# Side-chain swaps in a minibinder against a Brachybacterium IrrE N-terminal-like domain-containing protein

Target sequence: MRPPEIIDAALPEGILGYTDGVSRIWLDRELTAVDRRVVLDHELIHYVRGHRGHCIAVVEHGIDREVALGLIHLDDLGEAAAWSEHVVVIAEELDVMPETVIDRLHALTPGERAVLRARLTDAHWVA

Starting design, a minibinder of 74 residues: VDPFRFHAYFDEDDLERDFETLLEALKRFFRYLLNGPDPEFTEEQFERLKRMARRVARLWRRRRRNGRDYRRRA

Predicted complex (target, then binder):
Amino acid sequence: MRPPEIIDAALPEGILGYTDGVSRIWLDRELTAVDRRVVLDHELIHYVRGHRGHCIAVVEHGIDREVALGLIHLDDLGEAAAWSEHVVVIAEELDVMPETVIDRLHALTPGERAVLRARLTDAHWVA
Amino acid sequence: VDPFRFHAYFDEDDLERDFETLLEALKRFFRYLLNGPDPEFTEEQFERLKRMARRVARLWRRRRRNGRDYRRRA
């Protein structure tokens, strides 16, 4: 498989990244470095899988989940959450988008949730 | 963020109020995800939460930049 050409461009409102699934990935030029990394990871999955044009919501959500699991390990989530319960603050600590944190929380298994809850029992914001 | 919705918050006091409201809602939802027994959220509810998070993050980043500008002007 060939590596894609990465193009920074002015994209339409609401579009952060796009790929033709064959040769190119476009990223919005106004993205912060953190957002760019997350969006690129998302578009790379589309690219590797050869997705062209619109993907249905189930596929998009699956890719969001894969990106979040790859970028946020449970231990790192727990460490960041011990400091703050604000999802935006946690995202800054983990160098991801707030949506990525929400996707990681959505992907928590019951066992992972129990581990996090036990770890956060003494966090300053739990009282 | 929808430009129409963002346009509705030109007043600095309104922007501050909306920012704090959205941040508190995200905080409460985060606690619910951790403390509830397997929360029963539909995909639509998670998409709504992600849209809210994106809006709060944009307001949060703007507030941080404007705070620096205000310090210089004040």

The binder met a largely helical site with two helices of its own. Its first helix lay along a mostly nonpolar patch that included target Ala81, Ile90, Leu105 and Leu116. Its second crossed target Val88, Pro98 and Ile102, among acidic residues such as Asp64, Glu92, Glu99 and Asp103. All structures and binding outcomes here are computer predictions, not measurements.

## Trial 1: F46S

Phe46, in the binder's second helix, rested against target Ile102 and His106. Relative to the starting design, F46S was predicted to make a poorer binder. The variant could not be placed reliably on the target. Serine was probably too small and polar to cover the surface beneath the ring.

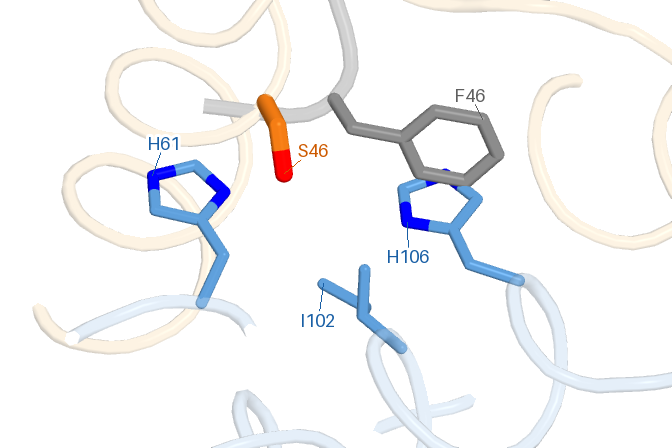
F46S near target His61, Ile102 and His106, with the old side chain gray, the new one orange and target residues blue. In every panel, a dashed line is a polar contact in that particular model; the description keeps to bonds found in a majority of the models.

## Trial 2: P39I + A57S

Binder Pro39, in a loop, grazed target Arg113, while Ala57 in the second helix touched target Pro98. In our computational screen, P39I + A57S left binding about the same, and neither swap was kept. Ile39 found no consistent partner, and Ser57 still met Pro98, suggesting room there for a small hydroxyl group.

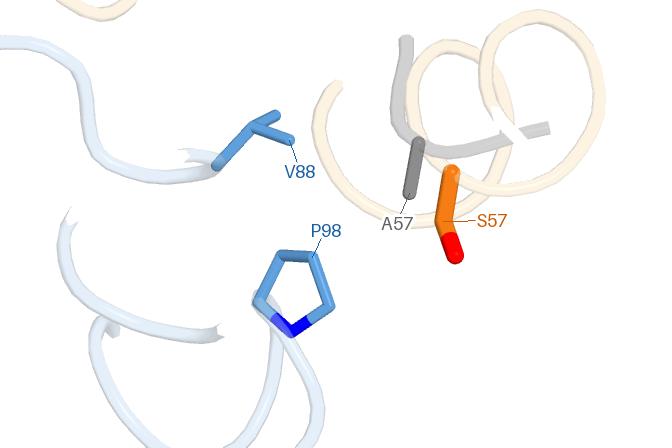
A57S beside target Val88 and Pro98.

## Trial 3: L34Q + L49V

Binder Leu34, in the first helix, contacted target Leu116, and Leu49, in the second, contacted target Ile102. The predicted outcome of L34Q + L49V was a loss of binding. No dependable bound structure emerged. Making one nonpolar contact polar or shortening the other could each have been responsible.

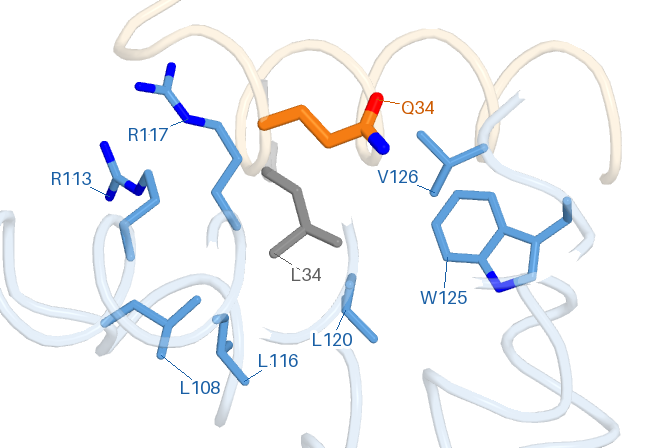
L34Q, with the variant overlaid on the earlier design's pose, near target Arg113, Leu116, Arg117 and Leu120.

## Trial 4: F30H + A53F

Phe30, in the binder's first helix, nestled among target Ala81, Glu85, Val87, Ile90, Leu105 and Trp125. Binder Ala53, in the second, sat against target Pro98. Compared with the best design so far, F30H + A53F was predicted to make a far poorer binder. Its position on the target was uncertain. Histidine may have suited the oily pocket badly, or phenylalanine may have crowded Pro98; the trial could not separate these effects.

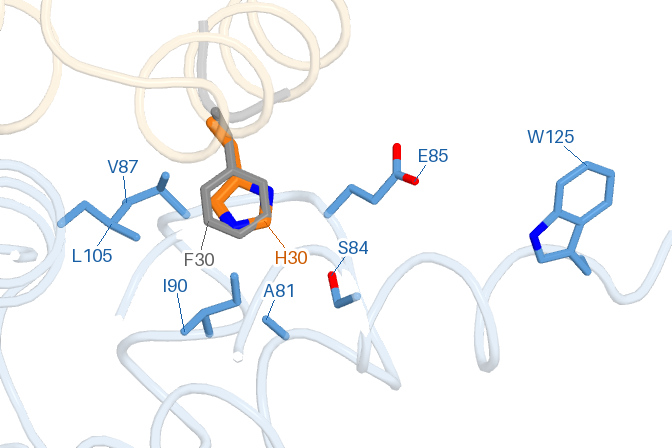
F30H among target Ala81, Glu85, Val87, Ile90, Leu105 and Trp125.

## Trial 5: V56F

Val56, in the binder's second helix, touched target Val88. The screen predicted essentially unchanged binding for V56F, which was set aside. The ring reached Val88 but nothing new, while binder Arg31 lost touch with target Trp125. The position apparently tolerated extra nonpolar bulk without profiting from it.

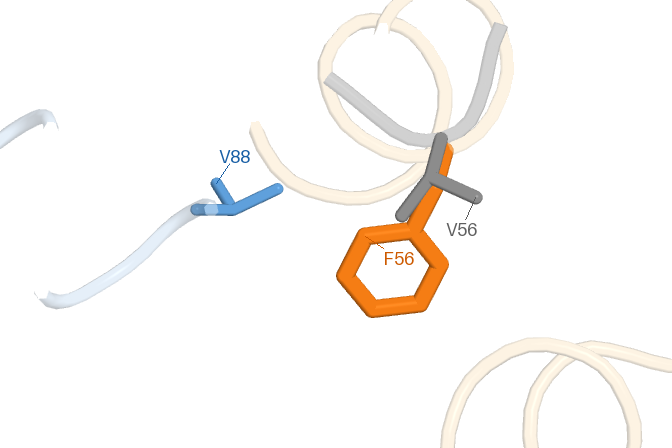
V56F next to target Val88.

## Trial 6: N35G

Asn35, at the end of the binder's first helix, only brushed target Arg117. The computed outcome of N35G was no real change in binding, so asparagine stayed. Glycine brushed the same residue, suggesting that the side chain had contributed little.

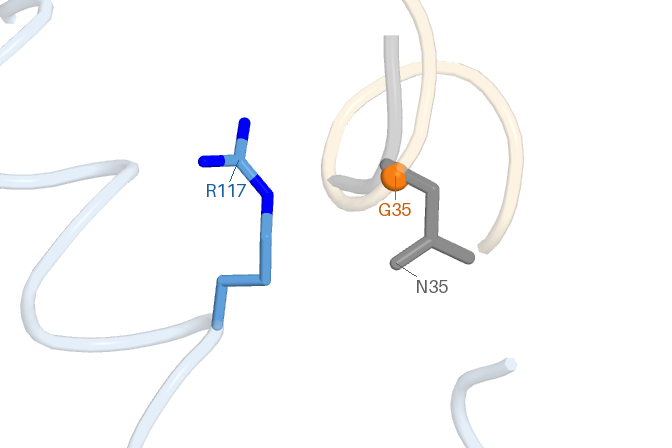
N35G near target Arg117.

## Trial 7: A53V

Binder Ala53 presented its methyl group to target Pro98. Against the best design so far, A53V was predicted to give a poorer binder, even though valine touched both Pro98 and target Ile102. The branched side chain may have crowded a close fit, and it is also less favorable in a helix than alanine.

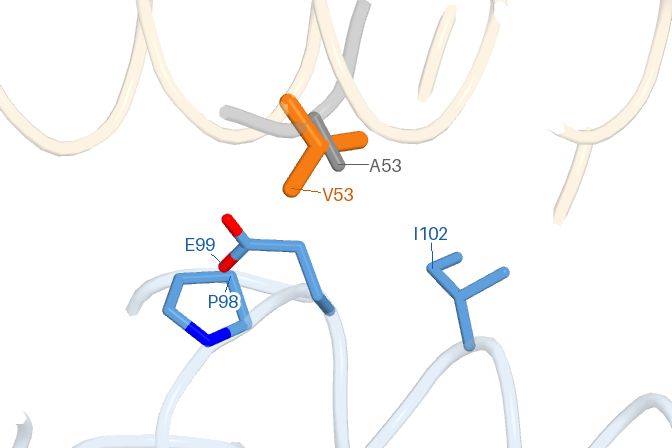
A53V beside target Pro98, Glu99 and Ile102.

## Trial 8: F46Y

Binder Phe46 lay against target Ile102 and His106. In the computational screen, F46Y left binding much as it was and was not adopted. Tyrosine contacted target His61 and His106 and hydrogen-bonded to Asp103, and binder Phe41 also reached His106. However, Tyr46 left Ile102, and binder Lys50 lost its packing with Ile102 and Asp103. These gains and losses may have cancelled.

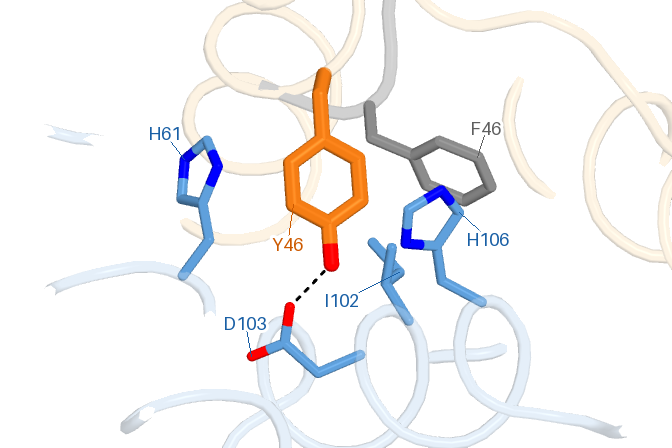
F46Y among target His61, Ile102, Asp103 and His106.

## Trial 9: K27R + E47Q

Lys27, in the binder's first helix, touched target His86 and formed a salt bridge with Glu85. Binder Glu47, in the second, hydrogen-bonded to target His61 and lay near the like-charged Asp64. The predicted outcome of K27R + E47Q was a gain in binding, and both swaps were carried forward.

Arg27 still touched Glu85 and His86, without the salt bridge, and Gln47 touched His61, without the hydrogen bond. Binder Phe30 exchanged target Trp125 for Leu120. Removing a negative charge near Asp64 plausibly relieved repulsion, but neither swap was tested alone.

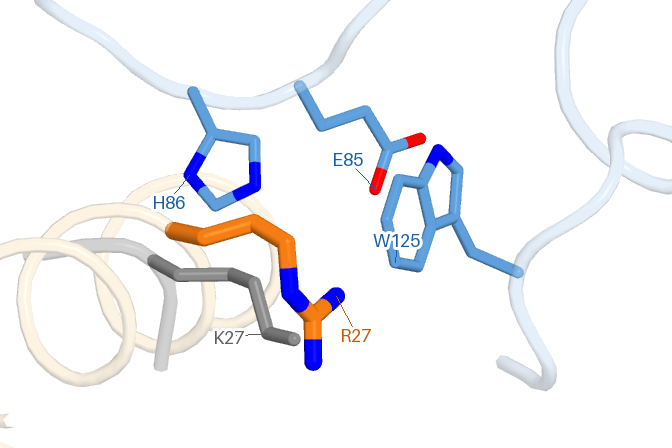
K27R near target Glu85, His86 and Trp125.

## Trial 10: L49M

Binder Leu49 rested on target Ile102. Relative to the best design so far, L49M was predicted to make a better binder, and it was retained. Methionine only grazed Ile102, while binder Trp60 regained contact with target Glu92. The flexible side chain may have let the helix settle more comfortably, though the contacts did not clearly explain the gain.

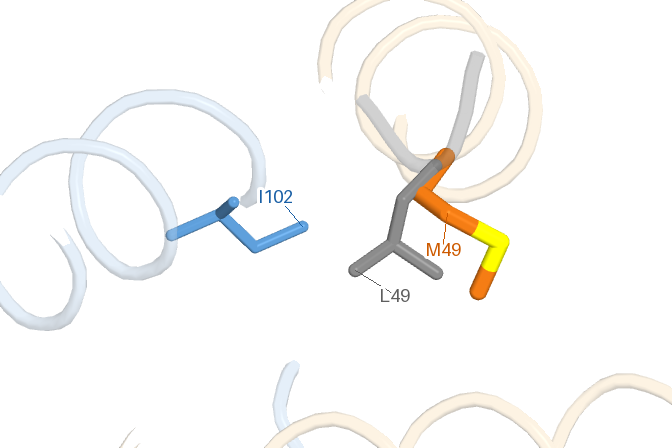
L49M beside target Ile102.

## Trial 11: L34V

Binder Leu34 now touched target Leu116 and Arg117, and its backbone hydrogen-bonded to Arg113. Our screen predicted that L34V would leave binding unchanged, and leucine was kept. The binder shifted, with valine touching the same two residues and the backbone bond moving to Arg117. A smaller nonpolar side chain evidently sufficed.

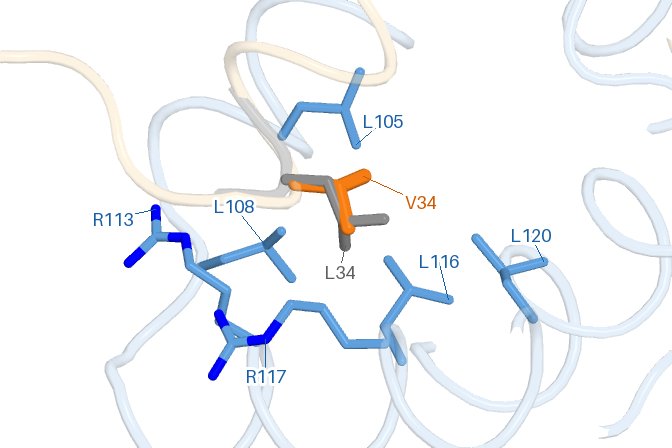
L34V near target Arg113, Leu116, Arg117 and Leu120.

## Trial 12: L26F + R31Q

In the binder's first helix, Leu26 contacted target Val87 and Arg31 formed a salt bridge with target Glu85. The modelled outcome of L26F + R31Q was a large loss of binding.

Phe26 only skimmed Glu85 and Val87, and Gln31 made a hydrogen bond in place of the salt bridge. Binder Leu23 and Phe29 lost contact with target Val88 and Ile102, respectively, although new salt bridges appeared elsewhere. The bulky ring may have unsettled the helix, or the lost charge may have mattered.

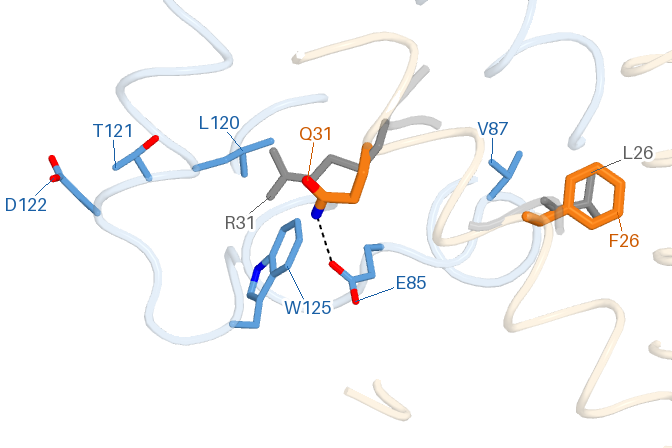
L26F + R31Q near target Glu85, Val87 and Trp125.

## Trial 13: F46L

Binder Phe46 still contacted target Ile102 and His106. Compared with the best design so far, F46L was predicted to make a better binder, and it was carried forward. Leucine touched only His106, which binder Phe41 now reached too. That added contact had also appeared with tyrosine, so it was probably not the whole explanation. Taken with the serine and tyrosine results, this suggested a need for nonpolar bulk, with leucine fitting better than a ring.

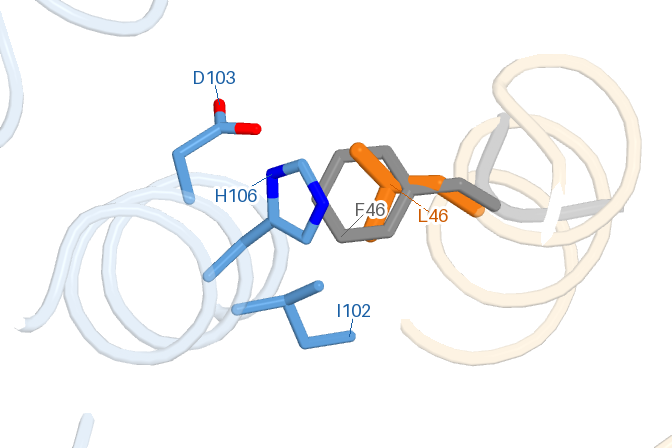
F46L beside target Ile102, Asp103 and His106.

## Trial 14: L33M

Leu33, in the binder's first helix, lay against target Leu105. In the computational screen, L33M weakened binding and was dropped. Methionine kept that contact, but binder Leu23 moved from target Val88 to His86, and the backbone bond of binder Leu34 moved from Arg113 to Arg117. Leucine's branched shape may have seated the helix better.

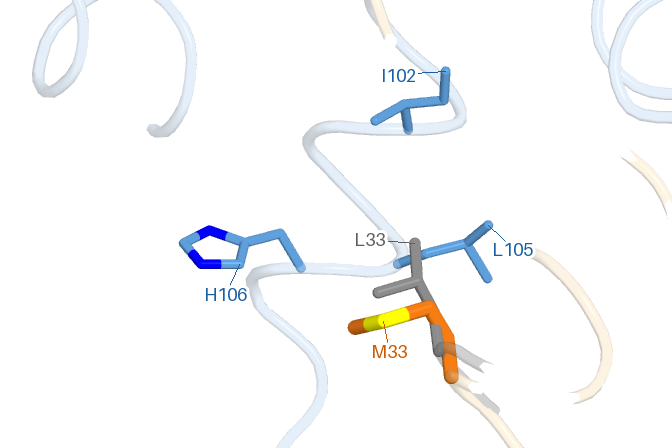
L33M near target Ile102, Leu105 and His106.

## Trial 15: V56T

By this stage, binder Val56 made only slight contact with target Val88. The predicted outcome of V56T was a loss of binding. Threonine met Val88 more fully, but binder Leu23 lost that residue and Phe30 lost target Leu120. Since phenylalanine had been tolerated here, polarity beside the nonpolar Val88 was a likelier problem than size.

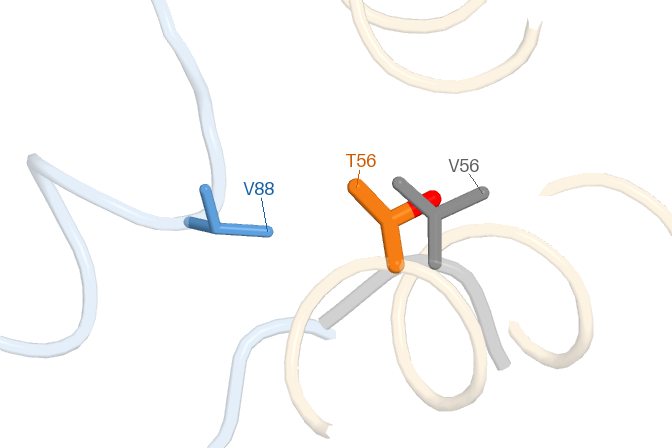
V56T next to target Val88.

## Trial 16: E43R

Glu43, early in the binder's second helix, touched and hydrogen-bonded to target His61. Relative to the best design so far, E43R was predicted to give an equivalent binder and was not kept. Arginine lost the bond but contacted target Val58 and His61. The position seemed to accept either charge.

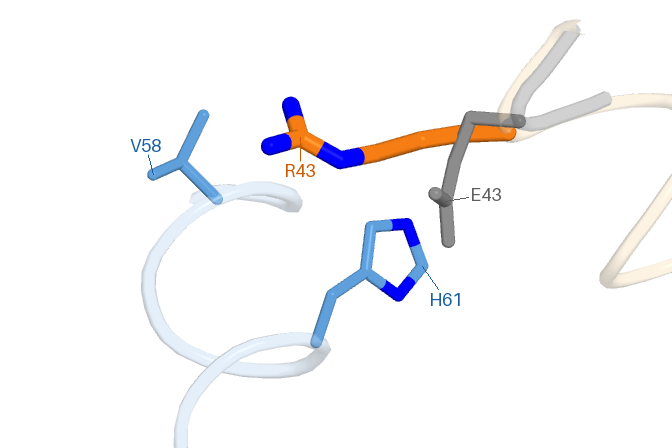
E43R near target Val58 and His61.

## Trial 17: R71S

Arg71, in the binder's C-terminal tail, touched target Val89 and formed a salt bridge with Glu93. The screen predicted little change in binding for R71S, so arginine remained. Serine only brushed Val89, and binder Tyr70 lost its backbone hydrogen bond to target Ser84. These tail contacts probably contributed little, although a new salt bridge between binder Arg27 and target Glu85 may have compensated.

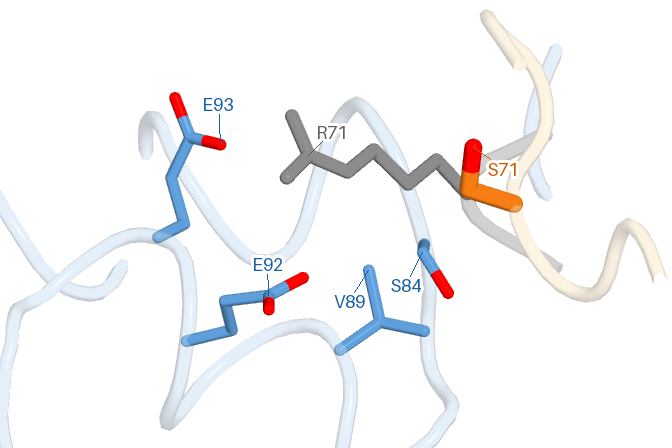
R71S near target Ser84, Val89, Glu92 and Glu93.

## Trial 18: F19L

Phe19, in the binder's first helix, had no lasting contact with the target. The computed outcome of F19L was no real change in binding, and the swap was set aside. Leucine likewise stayed clear of the target. Binder Tyr70 again lost its bond to target Ser84, with no apparent cost.

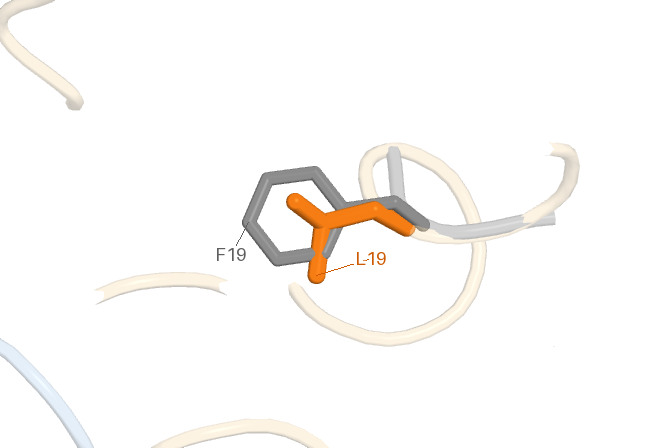
F19L, with no target residue close enough to be drawn.

## Trial 19: K50M

Lys50, in the binder's second helix, formed salt bridges with target Asp64 and Asp103 and lay along Glu99 and Ile102. Against the best design so far, K50M was predicted to make a poorer binder. Methionine preserved the packing but lost both salt bridges, which pointed to the positive charge as the important feature.

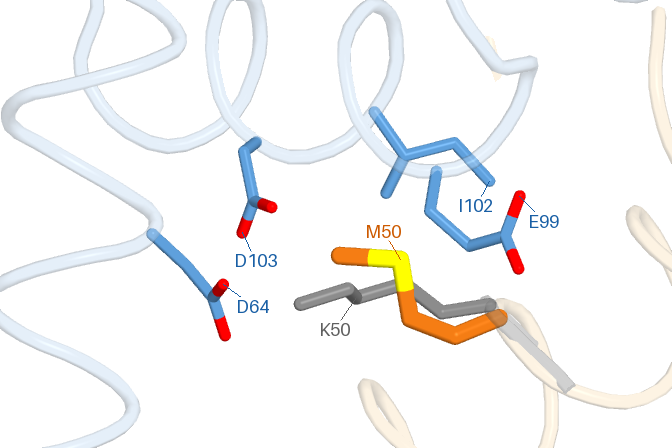
K50M among target Asp64, Glu99, Ile102 and Asp103.

## The best design and what the target favors

The best design overall carried K27R + F46L + E47Q + L49M. It was predicted to bind far better than the starting design, with a confidently modelled interface.

Final sequence: VDPFRFHAYFDEDDLERDFETLLEALRRFFRYLLNGPDPEFTEEQLQRMKRMARRVARLWRRRRRNGRDYRRRA

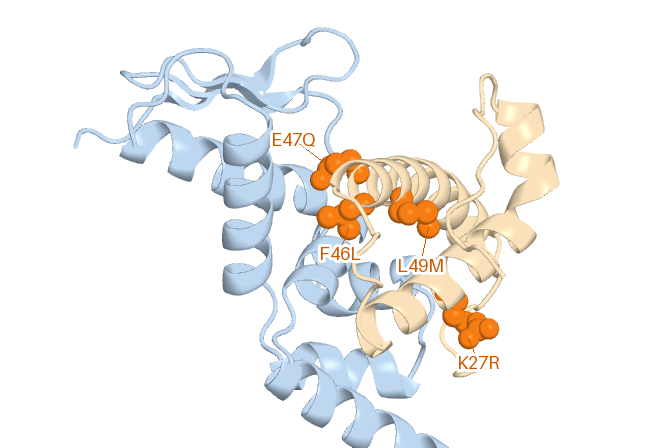
The final complex, with the target pale blue, the binder pale orange and the side chains that differ from the start as orange spheres.

The predictions favored a nonpolar center. Binder Phe30 sat among target Ala81, Ile90, Leu105 and Leu120, although it was never changed alone. Nearby, binder position 33 preferred leucine to methionine against target Leu105, while position 34 accepted leucine or valine against Leu116. The second helix did best with leucine at 46 by target His106, methionine at 49 near Ile102, alanine at 53 against Pro98 and a nonpolar residue at 56 by Val88.

Around this center, the predictions favored positive charge facing the target's acids, most clearly binder Lys50 between Asp64 and Asp103. Binder Arg54, Arg61 and Arg64 paired with target Glu99, Asp35 and Glu92, and Trp60 covered Val88 and Val89, but these positions went untested. Arg27 and neutral Gln47 were favored as a pair, while binder positions 19, 35, 43 and 71 tolerated the swaps tried.

The predictions argued against small polar residues at binder positions 46 and 56, added bulk at 53, loss of the charge at 50, and the pairs F30H + A53F, L26F + R31Q and L34Q + L49V. Overall, they favored nonpolar side chains sized to their spaces and well-matched charges, rather than simply more contacts.